The target is MlaD, an outer membrane lipid asymmetry maintenance protein from Gammaproteobacteria.

Target sequence: NTYRLTAEFDNIGSLKVRSPVKVGGVVVGRVEAIALNPKNLLPTVTLAIDSQFNQFPENSSLQILTSGLIGEQYLSLVPGFVFEDEAMLKEGDRIEDTKSALVLEDL

Starting nanobody, numbered sequentially along the chain: QVQLVESGGALVQPGGSLRLSCAASGFDIDDANLRWYRQAPGKEREWVAGMADYFVPPSYEDSVKGRFTISRDDARNTVYLQMNSLKPEDTAVYYCNVREGRSYWGQGTQVTVSS

The predicted pose of the binder on its target:
């Protein structure tokens, strides 16, 4: 059983459907869909997160990282800081704090 | 200055309907995560419904599915909760919650379902 979250990135690199979503190395979900937002033309990623992991604060962040030397890209979900009024992420929420993978080929 | 103002809470008989409104000022709800929560006396505040954008349909807590509908009017900068087939267990203070960069809460509107 899963719930869905979305996130927008400036660049998703080689992230693909079924790429894992990890918290501290633990797989908590996978990329379910990738599309372009028709309003701003930014990549939008839909995640399917296992419902047993339902205590992520709404200010959690996502970063695209690479596994190993020549590994596949994945999403690192970093749980946010819990304030007194901080709500948890729920079905359909967009994660606002996203970090694209750095593209170093132009250095 | 950011403000959220809920309205529409009332006393209603079981089986009745209410429409709650949450008028936002000071920011545009267009790109925000929109939610309704409720809190009954002596209980924790609980999530009721949410919507963000059109990539994922609106979502609902199981006990209200099919009875409640969250919606938005971007021109009026307002979030709605249509509540049908109301039951006594729906009695609570209903809170609008909107997140864009940070979380904003309204003061709440009381819904009472009683004979």

All structures and binding changes here were computed by a model, and none was measured.

The first variant carried D31S in CDR1, and it seemed that this mutation, placed in the starting design, was inconsequential for predicted binding. Asp31 had formed a salt bridge with the target's Lys39 and a backbone hydrogen bond to the target's Arg94. Serine kept only the hydrogen bond. The bridge may have been dispensable because the binder's Asp30 also paired with Lys39. The starting design remained the baseline.

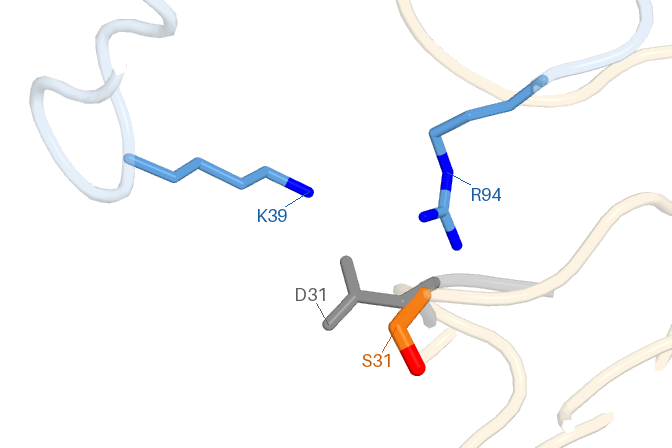
D31S near target Lys39 and Arg94, with the old side chain in gray, the new one in orange and target residues in blue. In every panel, a dashed line is a polar contact in that particular model; the discussion ignores those that don't recur across predictions.

R35Y, also in CDR1, was predicted to be highly detrimental to binding relative to the baseline. Arg35 had formed salt bridges with the target's Glu58 and Asp93, whereas the tyrosine variant could not be placed reliably on the target. A neutral ring probably could not replace a positive charge between these acids.

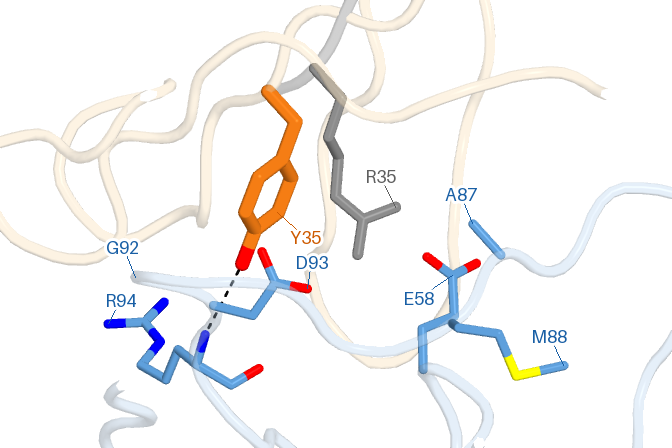
R35Y with target residues including Glu58 and Asp93.

The binder was next modified through G101P in CDR3, and its predicted affinity fell sharply. The backbone of Gly101 had hydrogen-bonded to the target's Glu96, and with proline the binding arrangement became uncertain. Proline restricts the backbone and lacks an amide hydrogen, either of which could have disrupted that bond.

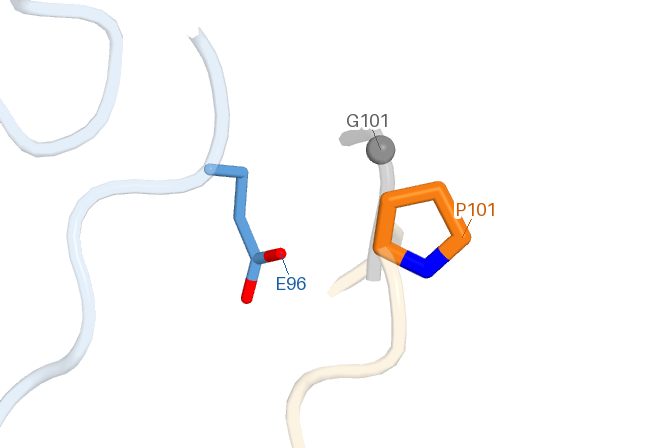
G101P beside target Glu96.

Modelled engagement of the target by the F55G variant waned greatly. Phe55, in CDR2, had rested against the target's Asn37 and Thr44. No dependable complex emerged with glycine, which suggested that the ring supplied important contact surface.

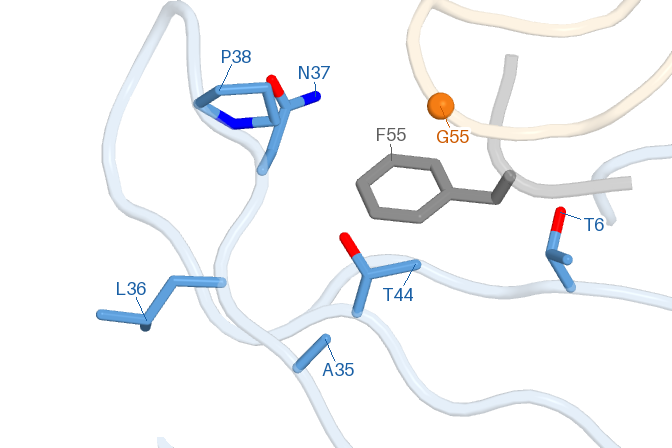
F55G with target residues including Asn37 and Thr44.

For this binder, N33K together with F55L severely hindered predicted binding. Asn33, in CDR1, had nestled against the target's Asp93 and Arg94 and hydrogen-bonded to the Arg94 backbone. The new contacts could not be established. Lysine may have been too long, or leucine a poor substitute for the ring, but the pair did not separate these possibilities.

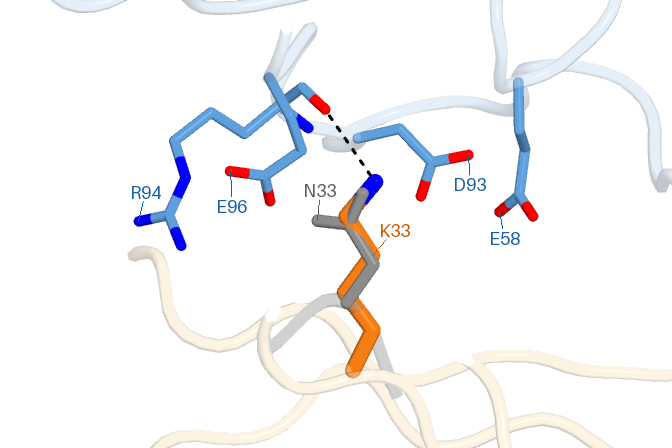
N33K with target Glu58, Asp93, Arg94 and Glu96.

It seemed that S59K and R99K, placed together in the baseline, were very unfavorable to computed binding. Ser59, in CDR2, had hydrogen-bonded to the backbone of the target's Glu91, while Arg99, in CDR3, had formed salt bridges with the target's Glu58, Glu86 and Glu96. The model found no convincing fit for this variant. Lysine keeps arginine's charge but lacks its broad hydrogen-bonding head, although either mutation could have caused the loss.

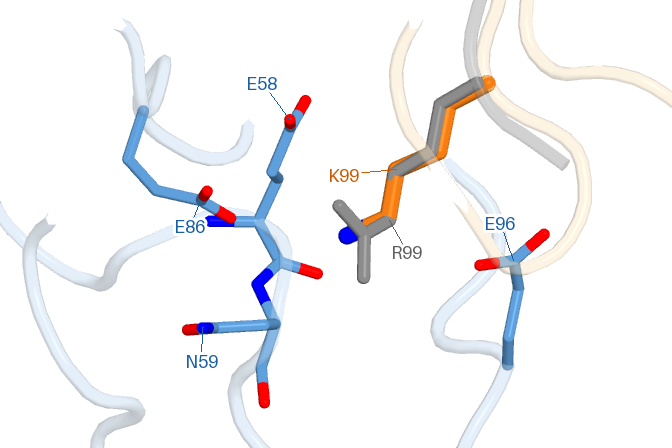
R99K, with the variant laid onto the earlier design's pose, beside target Glu58, Asn59, Glu86 and Glu96.

E100Y in CDR3 was predicted to be neutral for binding. Glu100 had only grazed the target's Glu96, and tyrosine did the same, so the ring apparently found nothing useful to grip. The mutation was not kept.

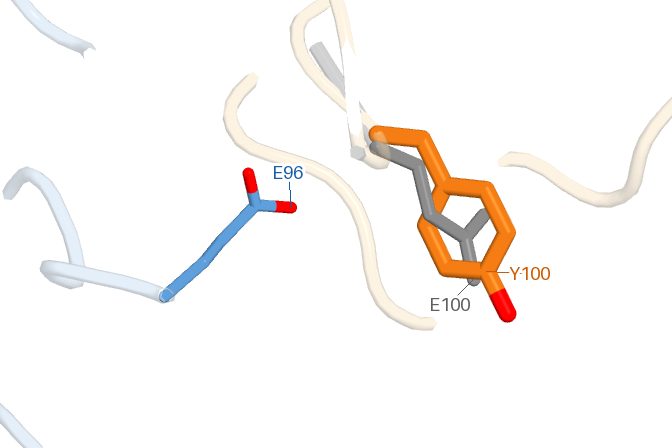
E100Y beside target Glu96.

With P57Y in CDR2, the binder's predicted affinity fell. Pro57 had made only marginal contact with the target's Arg4, and the variant's position on the target was uncertain. So light a contact did not explain the loss, but proline may have helped shape the loop. The baseline was still the starting design.

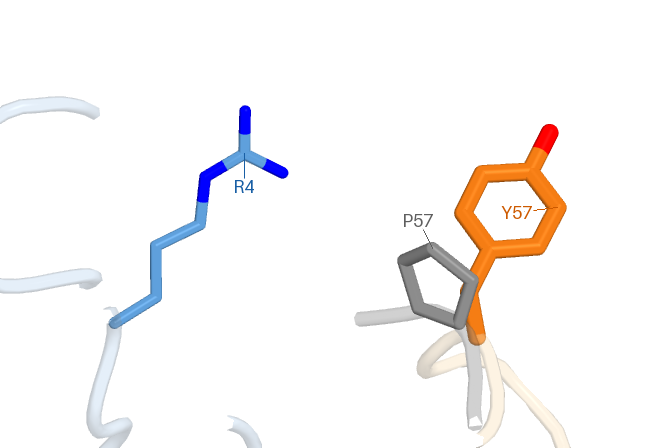
P57Y beside target Arg4.

Modelled engagement of the target by the E100K variant intensified. Lysine, like glutamate, merely brushed the target's Glu96. Elsewhere, the binder's Asp53 gained a salt bridge with target Arg94, and its Asp30 lost the one with target Lys39. Since uncharged tyrosine had made little difference, the benefit may have come from adding positive charge near an acidic surface, an attraction that needs no close contact. This variant became the baseline.

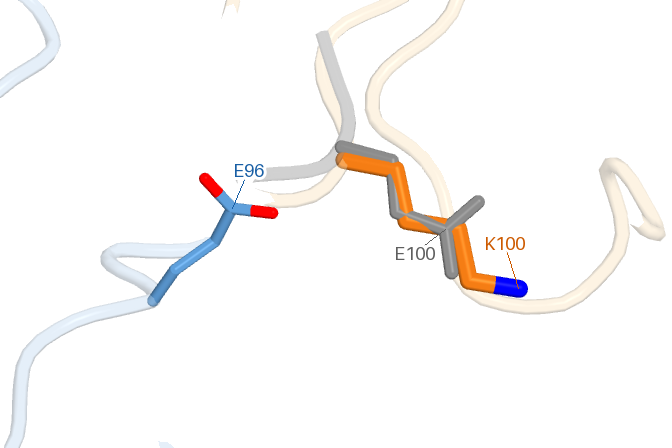
E100K beside target Glu96.

For this binder, S103R in CDR3 hindered predicted binding. Arginine turned the serine's hydrogen bond with target Glu58 into a salt bridge. The binder's Asp30 also regained target Lys39, and its Arg35 reached the target's Lys90 and Met88 backbone. In CDR2, however, Phe55 lost touch with target Ala35, and Val56 with target Arg4 and Gly92. Those losses apparently outweighed the gains, and the mutation was set aside.

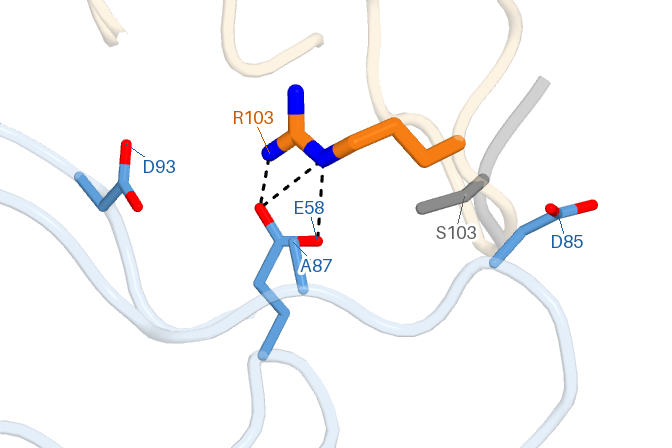
S103R with target Glu58, Asp85, Ala87 and Asp93.

It seemed that A52G and S103R, placed together in the baseline, were favorable to predicted binding. Ala52, in CDR2, had skimmed the target's Gly92 and Arg94, while glycine skimmed only Gly92. Arg103 again paired with target Glu58 and now also hydrogen-bonded to the backbone of target Asp85. The gains at the binder's Asp30 and Arg35 recurred, this time without the CDR2 losses.

This variant differed from the previous one only by A52G, so removing a methyl group may have let CDR2 stay seated while Arg103 engaged. A52G was never tried alone, leaving its independent value unknown. Both mutations joined E100K in the baseline.

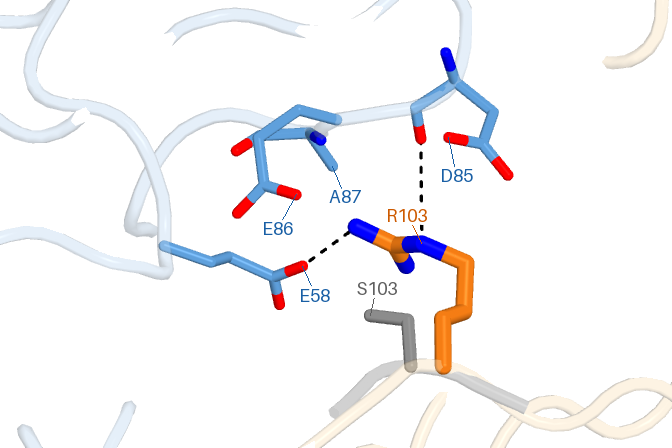
S103R with target Glu58, Asp85, Glu86 and Ala87.

D31S, tried again on this baseline, was predicted to be beneficial for binding. Here Asp31 had no salt bridge with target Lys39 to lose, only its backbone hydrogen bond to target Arg94, and serine formed a hydrogen bond of its own with Arg94. A small neutral group perhaps served better than an unpaired charge. The mutation was carried forward, illustrating how an effect can depend on the surrounding sequence.

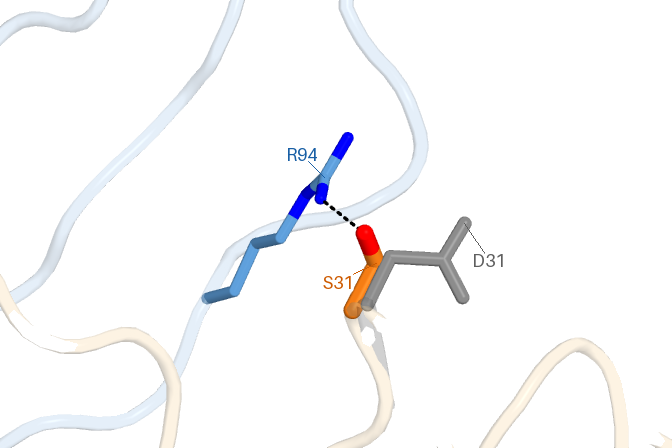
D31S beside target Arg94.

The binder was then modified through V56I in CDR2, and its predicted affinity held steady. Valine had lain against the target's Arg4, Glu91 and Gly92, and isoleucine extended this to Leu5 and Thr6. The added contact evidently counted for little, and the baseline kept valine.

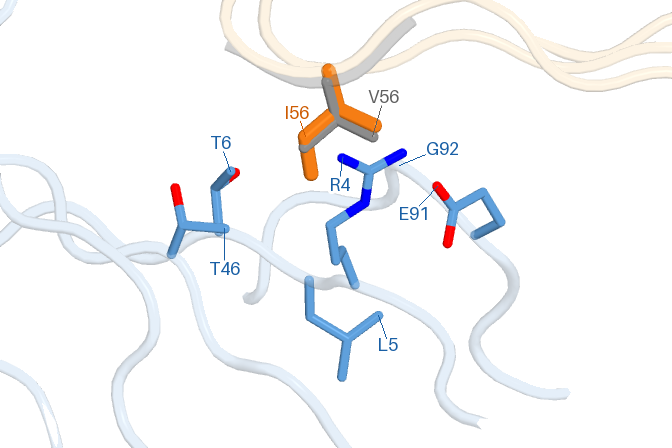
V56I with target residues including Arg4, Leu5, Thr6, Glu91 and Gly92.

Modelled engagement of the target by the variant carrying F55H and R103G waned greatly. Phe55 had covered the target's Ala35, Asn37 and Thr44, but the smaller, more polar histidine retained only Thr44. Gly103 made no lasting contact, giving up the arginine's hold on target Glu58, Asp85 and Ala87, although the binder's Arg35 gained contact with Glu58. With both sites diminished, the loss could not be assigned to either, and the baseline stood.

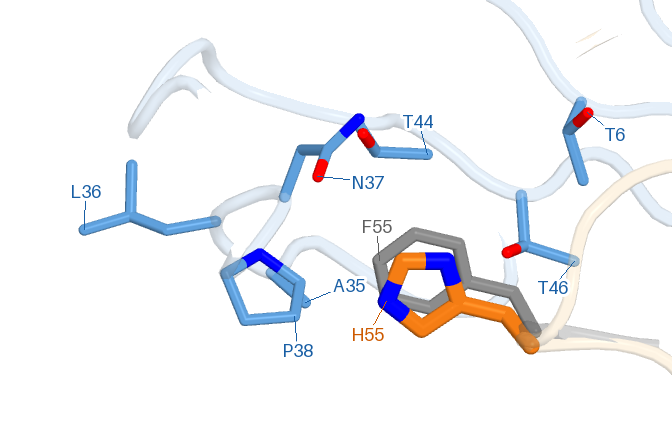
F55H with target residues including Ala35, Asn37 and Thr44.

For this binder, N33H strongly hindered predicted binding. Histidine preserved the asparagine's contacts with target Asp93 and Arg94, including the hydrogen bond to the Arg94 backbone. Nearby, the binder's Ser31 switched to bonding Arg94 through its own backbone, and its Asp53 formed a salt bridge with that arginine. These shifts did not explain so large a loss, though the ring may have fitted with strain. Asparagine stayed.

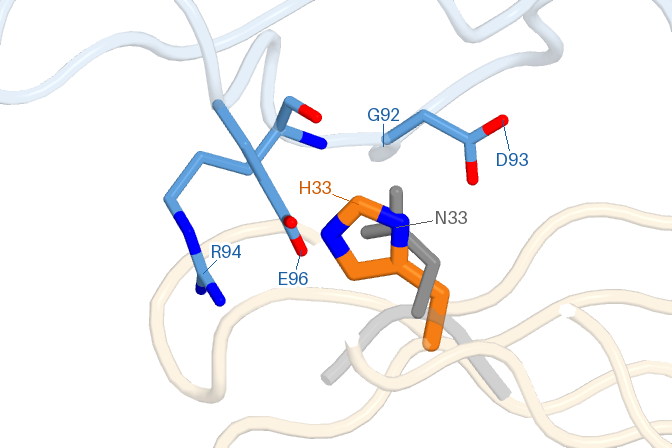
N33H with target Gly92, Asp93, Arg94 and Glu96.

It seemed that S59F, placed in the baseline, was very unfavorable to predicted binding. Phenylalanine leaned on the target's Glu91 and Gly92 but could not make the serine's hydrogen bond to the Glu91 backbone. The binder's Phe55 shifted from target Ala35 toward Pro38, its Asp53 left target Thr6 to pair with Arg94, and its Ser31 again bonded Arg94 through the backbone. The bulky ring probably displaced CDR2 as well as removing a polar contact, and it was not kept.

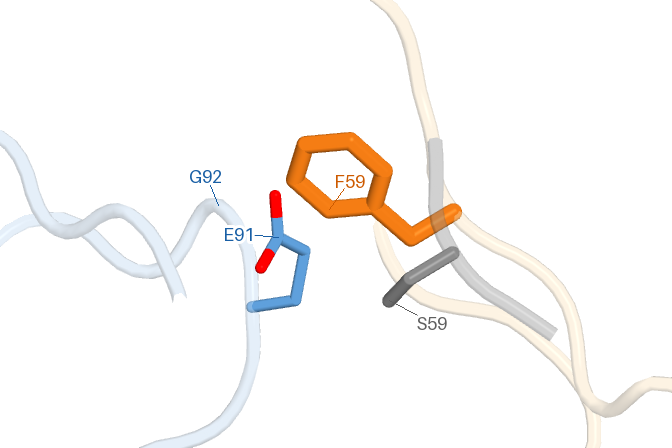
S59F with target Glu91 and Gly92.

The best design overall carried D31S, A52G, E100K and S103R. It was predicted to bind far better than the starting nanobody, with moderate confidence in its modelled interface.

Final sequence: QVQLVESGGALVQPGGSLRLSCAASGFDIDSANLRWYRQAPGKEREWVAGMGDYFVPPSYEDSVKGRFTISRDDARNTVYLQMNSLKPEDTAVYYCNVRKGRRYWGQGTQVTVSS

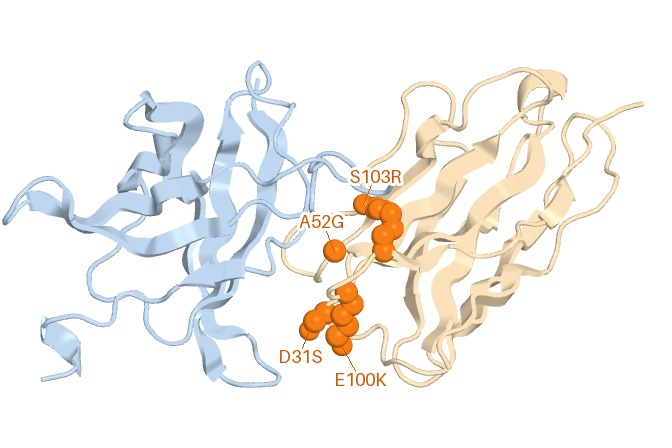
The whole final complex, with the target in pale blue, the binder in pale orange and the side chains that differ from the start as orange spheres.

The predictions favored positive charge facing the target's acidic Glu58, Asp93 and Glu96. Arginines at binder positions 35, 99 and 103 supplied the salt bridges, with lysine at 100 nearby, although Arg103 helped only alongside Gly52. Around target Arg94 and Glu91, they favored compact polar side chains on the binder: Ser31, Asn33 and Ser59. The binder's Phe55 suited the patch formed by target Ala35, Asn37 and Thr44, valine or isoleucine served at 56, and the binder's Asp30 and Asp74 complemented target Lys39.

The predictions argued against replacing the binder's Arg35 with a neutral ring, enlarging positions 33 or 59, stripping the ring from 55, putting proline at 101 or trading Pro57 for tyrosine. Overall, they favored added charge complementarity as long as CDR2 kept its close fit against the target.